Nanobody variants against a ParE-like toxin from Dyadobacter

The target was a Dyadobacter protein containing a ParE-like toxin domain, of the kind found in bacterial type II toxin-antitoxin systems.

Target sequence, possibly a single domain: MRYKVIVTSKVLKYIKKLSARDYKIVANALEGLAADPYAGDVKKMKAYDHTFRKRAGNYRIIYEINGDILLVDVLDIGDRKNIYE

Starting nanobody (VHH) sequence: QVQLQESGGGLVQPGGSLRLSCAASGFTFSDYSMSWVRQAPGEGREWVSYIFDPYDITYYADSVKGRFTIARDNVKNTLYLLMDSLKSDDTAVYYCARHRKDTLVFGGPDGYDVWGQGTQVTVSS

Predicted complex (target, then binder):
């Protein structure tokens, strides 16, 4: 079962500026969300319904899951140093 | 005029191979992520493979991993799908599709802004 994963303009611009190595790490994590958005180094964010954080190397990916329509919205990404926990 | 045109489809026996081509024109080909998508008779469209700019990182649907290879030639503005070990379940119209620049979508047809006309692949004994 695969989720549809949507990555917006803000997030896309960020990841396209990464090195080839870091781009691959992040892109693999994003593709992994399509397979299972709950798998891996994932934490639910307490302040928001259905919002999760997934680690991908030195980066954190913030996303929302709508299980009713098998949809993942990728809301934000950043380096561990510059993004909230 | 932005266009994608597929070719290379045909009739092949199980276990056979085909190479599909998609000629792109009217845009800066290397600036876009590209995909192959297929549609079997009576079915919805099924994603087959991505190739993502700028590093041409490739991904494959589980049903085709190890058998299909996506590649592109930015000099010829052509996307390829090399299909090996073909099975009857691979019978479909194969479409070349361009990802929208302002978003990226995994899974499903919503993330594409240009489609080719499709090329028929038929695998039968």

The site comprised a target strand, K4 to V7, and a largely helical surface from S9 to A34. The binder's CDR3 lay along the strand through backbone hydrogen bonds, while its CDR2 covered the region around target Y23. Numbering is sequential along each chain and follows no antibody scheme. All structures and outcomes were computed predictions, and none was measured in a laboratory. Each variant was compared with the reference, the best design so far, which was initially the starting nanobody.

1. The edit was Y to F at position 55, in CDR2, where tyrosine hydrogen-bonded to the backbone of target L18 and lay against S19, A20 and Y23. Predicted binding was greatly reduced, and the binder could not be placed reliably. Phenylalanine lacks the hydroxyl, which may have helped to anchor this particular design.

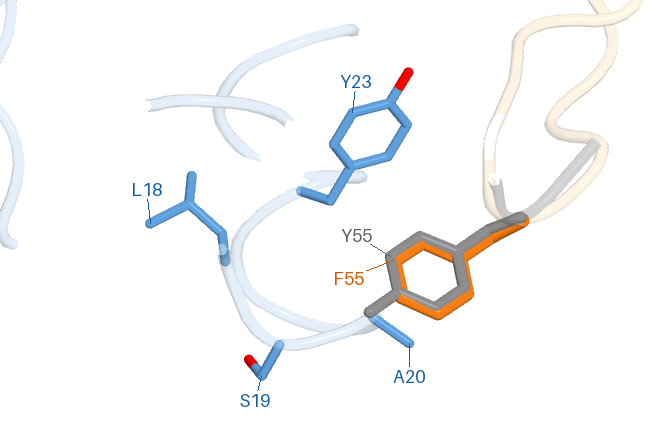
Y to F at position 55 near target L18, S19, A20 and Y23, with the old side chain gray, the new one orange and target residues blue. Dashes in these pictures mark polar contacts in a single prediction; the text follows the consensus of the predictions, so the two can differ.

2. Y to V at position 55 replaced the same tyrosine beside target L18 to A20 and Y23. Predicted affinity fell steeply, with no dependable model of the complex. Valine was probably too short to cover the surface under the ring.

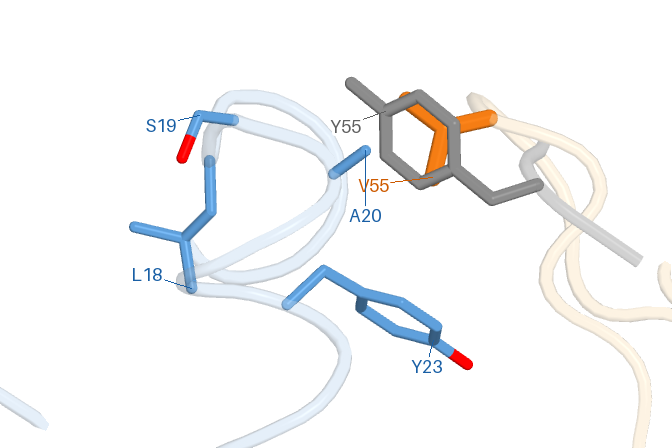
Y to V at position 55, with target L18, S19, A20 and Y23.

3. I to W at position 57 was combined with T to W at position 103. The isoleucine had touched target Y23 and K24, and the threonine had hydrogen-bonded to the target V7 backbone. The variant was predicted to bind far more weakly, in an uncertain orientation. Either bulky indole could have crowded the interface.

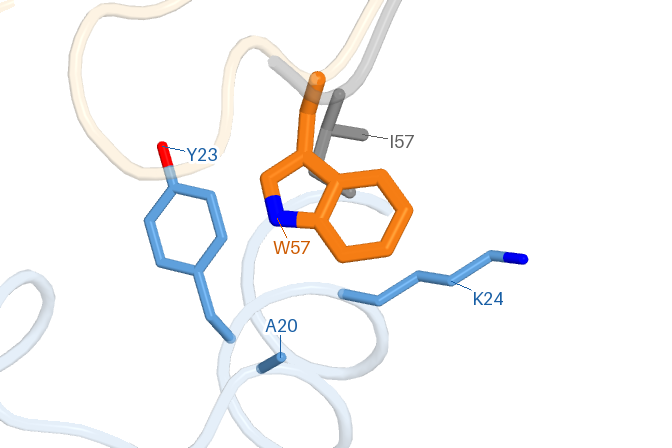
I to W at position 57, with target A20, Y23 and K24.

4. F to L at position 106 altered a CDR3 residue that paired its backbone with target V5 and rested against V5, L30 and E31. Predicted binding was improved, and this variant became the reference. Leucine retained only the V5 interactions, while binder L104 and V105 gained contact with target V7 and I6, respectively, and binder Y59 lost its hydrogen bond to the target A27 backbone. The smaller side chain may have let CDR3 settle closer to the strand.

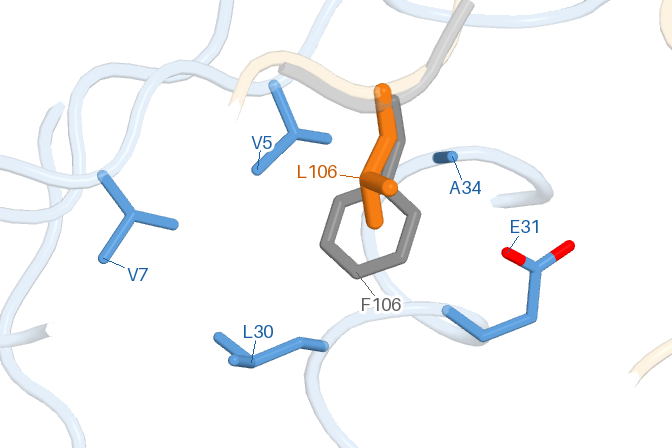
F to L at position 106, with target V5, V7, L30, E31 and A34.

5. Y to E at position 59 replaced a CDR2 tyrosine that lay across target A27, N28 and E31 and hydrogen-bonded to N28. Predicted affinity fell. Glutamate touched only target E31, which binder Y50 and L106 now also pressed against. Repulsion between the carboxylates and loss of the N28 bonds were likely causes.

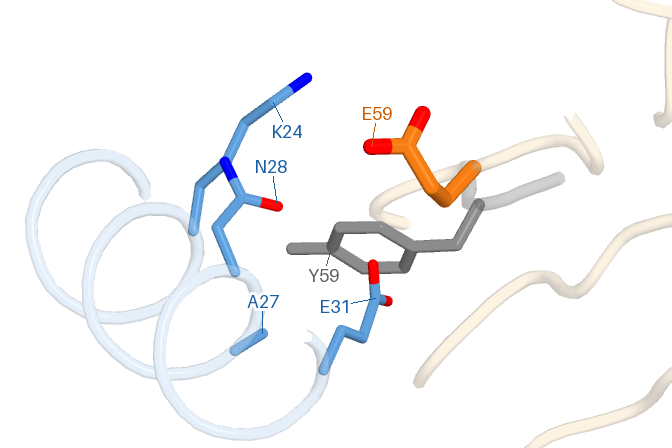
Y to E at position 59, with target K24, A27, N28 and E31.

6. P to Q at position 54 accompanied Y to L at position 59. The proline had rested on target Y23, and the tyrosine on target A27, N28 and E31. Predicted binding was sharply reduced. Glutamine merely grazed target K16, leucine made no hydrogen bonds to target N28, and binder D53 and Y55 lost their hold on target Y23. New contacts from binder Y50 and F52 suggested a shifted CDR2, but neither edit could be singled out.

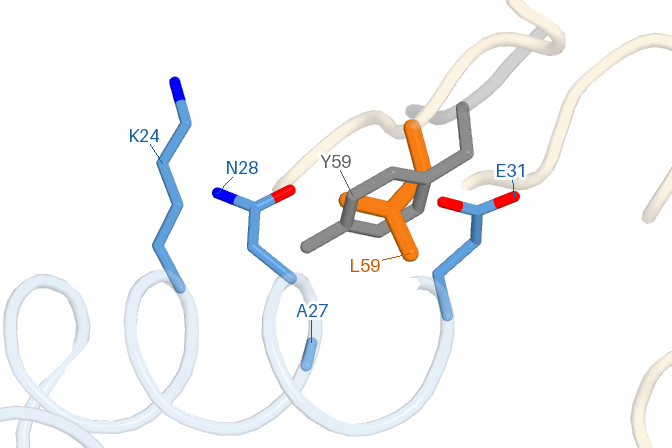
Y to L at position 59, with target K24, A27, N28 and E31.

7. F to L at position 52 came with I to V at position 57. Both old residues had touched target Y23, and the isoleucine also reached K24. Predicted affinity rose, and both edits entered the reference. Valine stayed against target Y23 without reaching K24, leucine only brushed Y23, and binder V105 lost contact with target I6. Less bulk may have eased the fit of CDR2, although the contacts did not explain the gain.

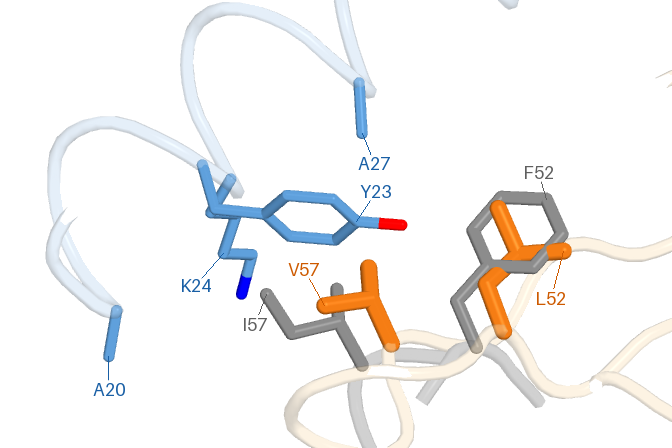
F to L at position 52 and I to V at position 57, with target A20, Y23, K24 and A27.

8. Y to R at position 59 exchanged the ring over target A27, N28 and E31 for a long, positive side chain. The variant was predicted to bind much more weakly. Arginine still met target E31 and hydrogen-bonded to N28, but lost A27 and the bond to the N28 backbone, while binder L104 parted from target L12. A complementary charge apparently could not replace the ring's fit.

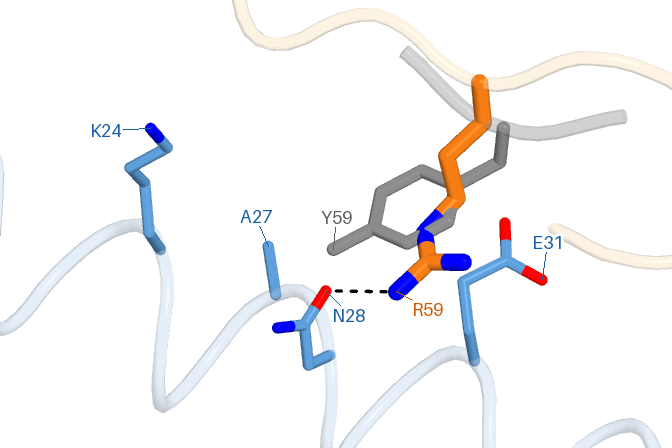
Y to R at position 59, with target K24, A27, N28 and E31.

9. L to I at position 104 changed a CDR3 residue that paired its backbone with target V7 and nestled against V7 and L12. Predicted affinity dropped steeply. All these contacts persisted, so they offered no explanation. Branching next to the backbone may have suited this spot less well.

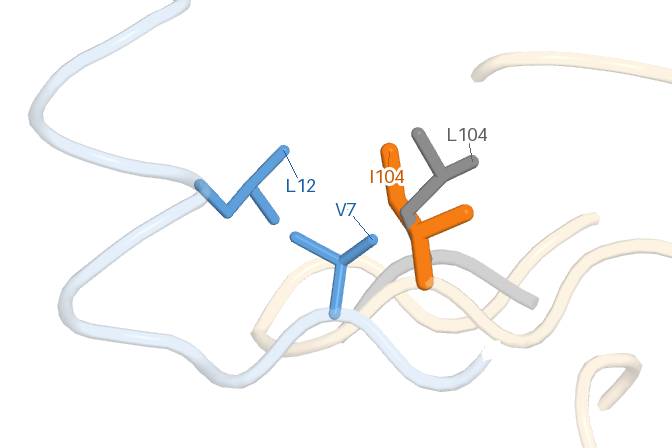
L to I at position 104, with target V7 and L12.

10. Y to G at position 50 was paired with G to W at position 107. The tyrosine had hydrogen-bonded to target E31, and the glycine had lightly touched target R2, Y3 and A34. Predicted binding was greatly reduced, and no convincing arrangement emerged. A gap in CDR2, crowding in CDR3 or both could have been responsible.

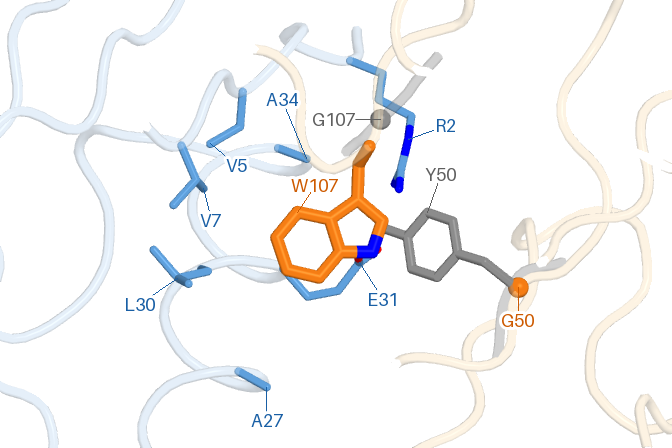
Y to G at position 50 and G to W at position 107, laid onto the reference pose, with target residues including R2, E31 and A34.

11. L to N at position 104 put an amide where leucine had met target V7 and L12. Predicted affinity fell far below that of the reference, and the binder's placement was uncertain. A polar group was probably a poor partner for these hydrophobic residues.

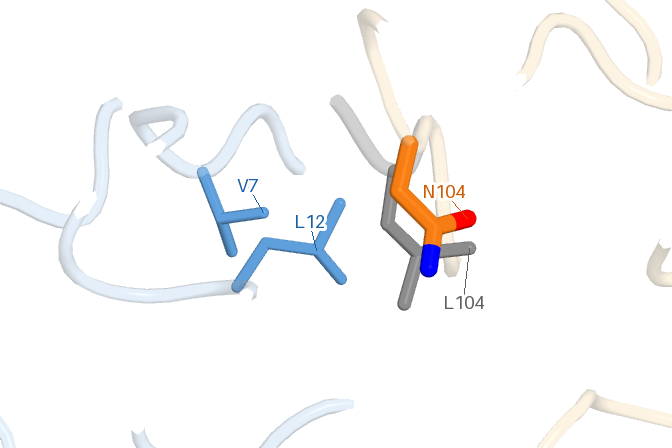
L to N at position 104, with target V7 and L12.

12. G to T at position 108 added a side chain where CDR3 had made no consistent target contact. The variant was predicted to bind more tightly and became the reference. Threonine lay against target K4, whose salt bridge with binder D110 disappeared. The added packing, or a stiffer loop, may have outweighed that loss.

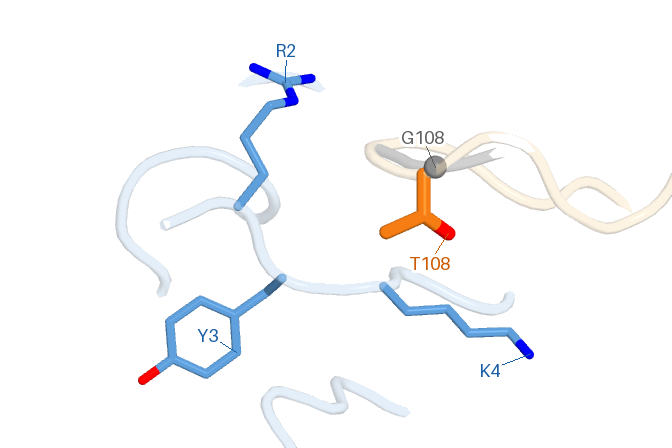
G to T at position 108, with target R2, Y3 and K4.

13. L to T at position 104 shortened the side chain touching target V7 and L12. Predicted binding was strongly reduced. Threonine preserved the backbone pairing and packing with V7 but missed L12, suggesting that leucine's hydrophobic reach mattered along with its shape.

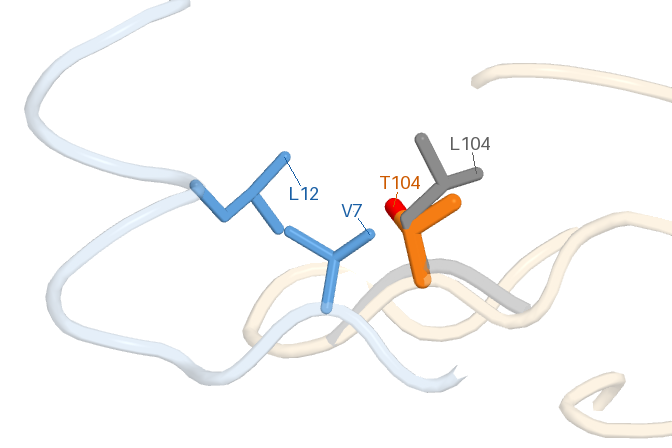
L to T at position 104, with target V7 and L12.

14. Y to S at position 59 was combined with L to V at position 104. The tyrosine had covered target A27, N28 and E31, and the leucine target V7 and L12. Predicted affinity fell sharply, leaving no reliable structure. The smaller residues probably gave up packing, though their effects could not be separated.

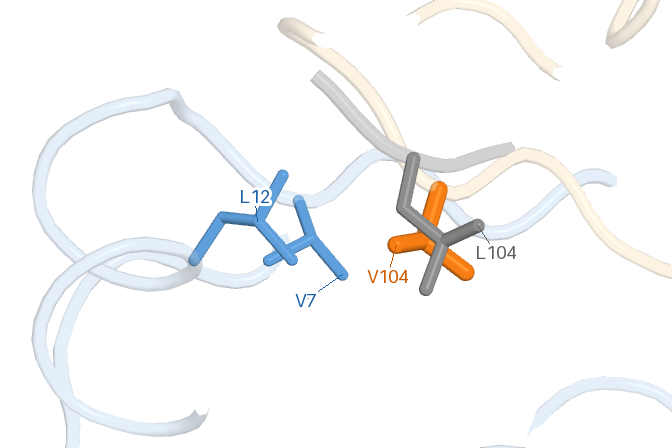
L to V at position 104, with target V7 and L12.

15. D to E at position 102 lengthened a CDR3 residue that only skimmed target T8, S9 and L12. Predicted binding was essentially unchanged, and the reference was retained. Glutamate remained equally peripheral with the same charge, which probably explained the tolerance.

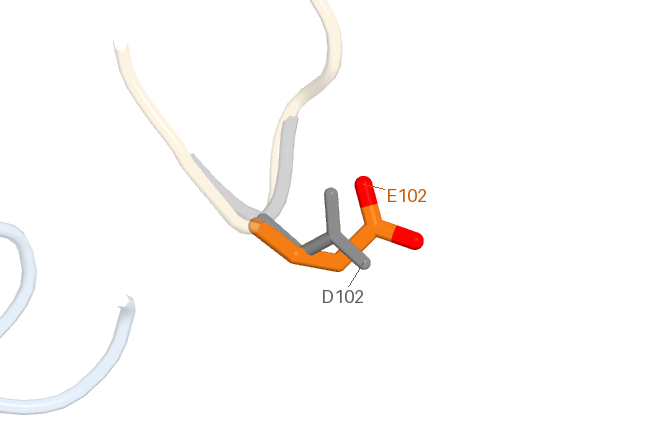
D to E at position 102, with no target residue near enough to be drawn.

16. Y to F at position 55 was repeated on the current reference, whose tyrosine still bonded to the target L18 backbone and touched S19, A20 and Y23. Predicted affinity held about level, and the edit was not kept. Phenylalanine preserved the packing without that bond, and binder Y59 regained its bond to the target A27 backbone. The contrast with variant 1 suggested that the intervening edits had made the hydroxyl dispensable.

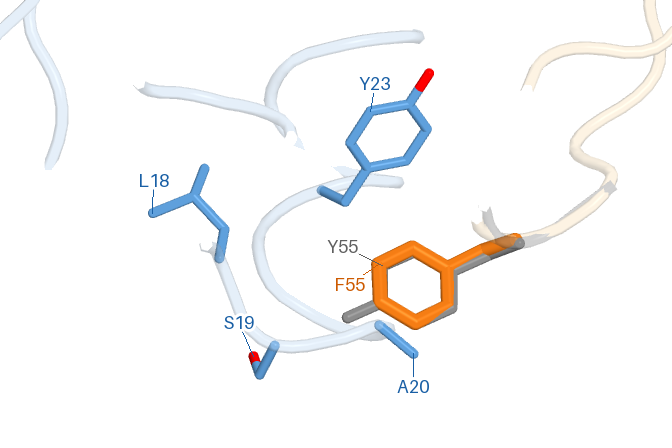
Y to F at position 55, with target L18, S19, A20 and Y23.

17. V to I at position 57 restored the starting residue where valine touched target Y23. Predicted binding was about the same, so valine stayed. Isoleucine reached target K24 again, to no evident benefit. This hinted that the gain in variant 7 owed more to position 52, although that edit was never made alone.

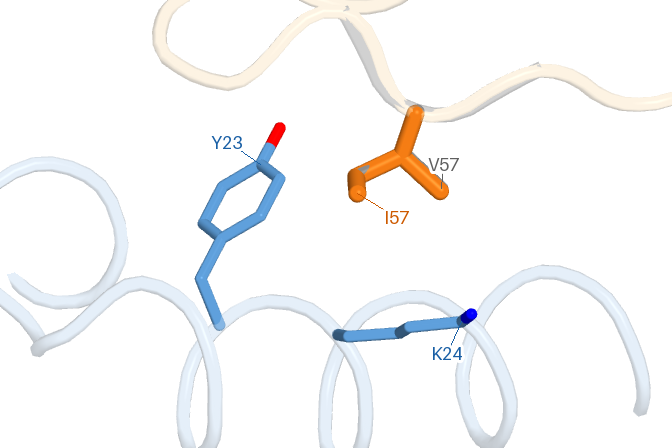
V to I at position 57, with target Y23 and K24.

18. Y to I at position 59 replaced the tyrosine spanning target A27, N28 and E31. The variant was predicted to bind more weakly. Isoleucine touched the same residues but could not hydrogen-bond to N28, and binder W47 shifted from target R2 to E31. Hydrophobic contact seemingly replaced only part of tyrosine's contribution.

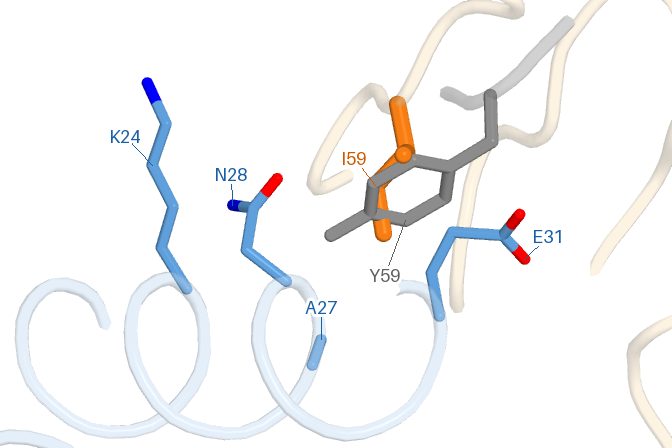
Y to I at position 59, with target K24, A27, N28 and E31.

The best design overall was variant 12, carrying F to L at positions 52 and 106, I to V at position 57 and G to T at position 108. Its interface was modelled with confidence, and its predicted binding was greatly improved over the start.

Final sequence: QVQLQESGGGLVQPGGSLRLSCAASGFTFSDYSMSWVRQAPGEGREWVSYILDPYDVTYYADSVKGRFTIARDNVKNTLYLLMDSLKSDDTAVYYCARHRKDTLVLGTPDGYDVWGQGTQVTVSS

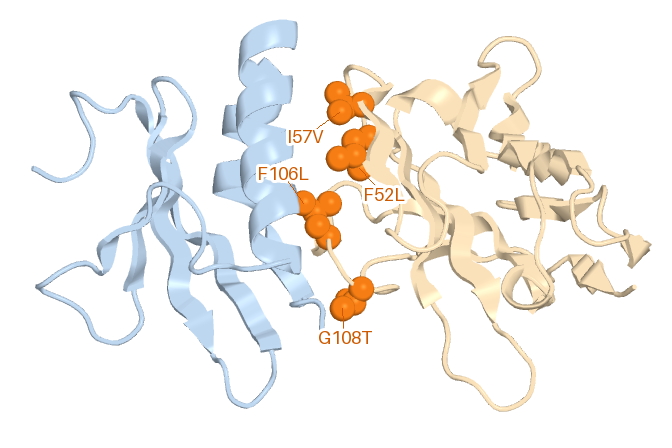
The final complex, with the target pale blue, the binder pale orange and side chains that differ from the start as orange spheres.

Along the target strand, the predictions favored backbone pairing of binder L104 and L106 with target V7 and V5. Position 104 called for leucine reaching target L12, and even isoleucine was a poor substitute. Leucine was preferred to phenylalanine at 106, and threonine to glycine at 108, against target K4.

On the helical surface, they favored binder Y59, combining packing with hydrogen bonds to target N28, and an aromatic ring at 55, whose hydroxyl mattered in the starting design. Modest aliphatic residues suited 52 and 57 beside target Y23, and binder D53 kept its salt bridge with target K16. The predictions argued against polar or beta-branched residues at 104 and charged or aliphatic ones at 59. On the weaker evidence of paired edits, they also discouraged tryptophan at 57, 103 or 107 and the loss of binder Y50 or P54.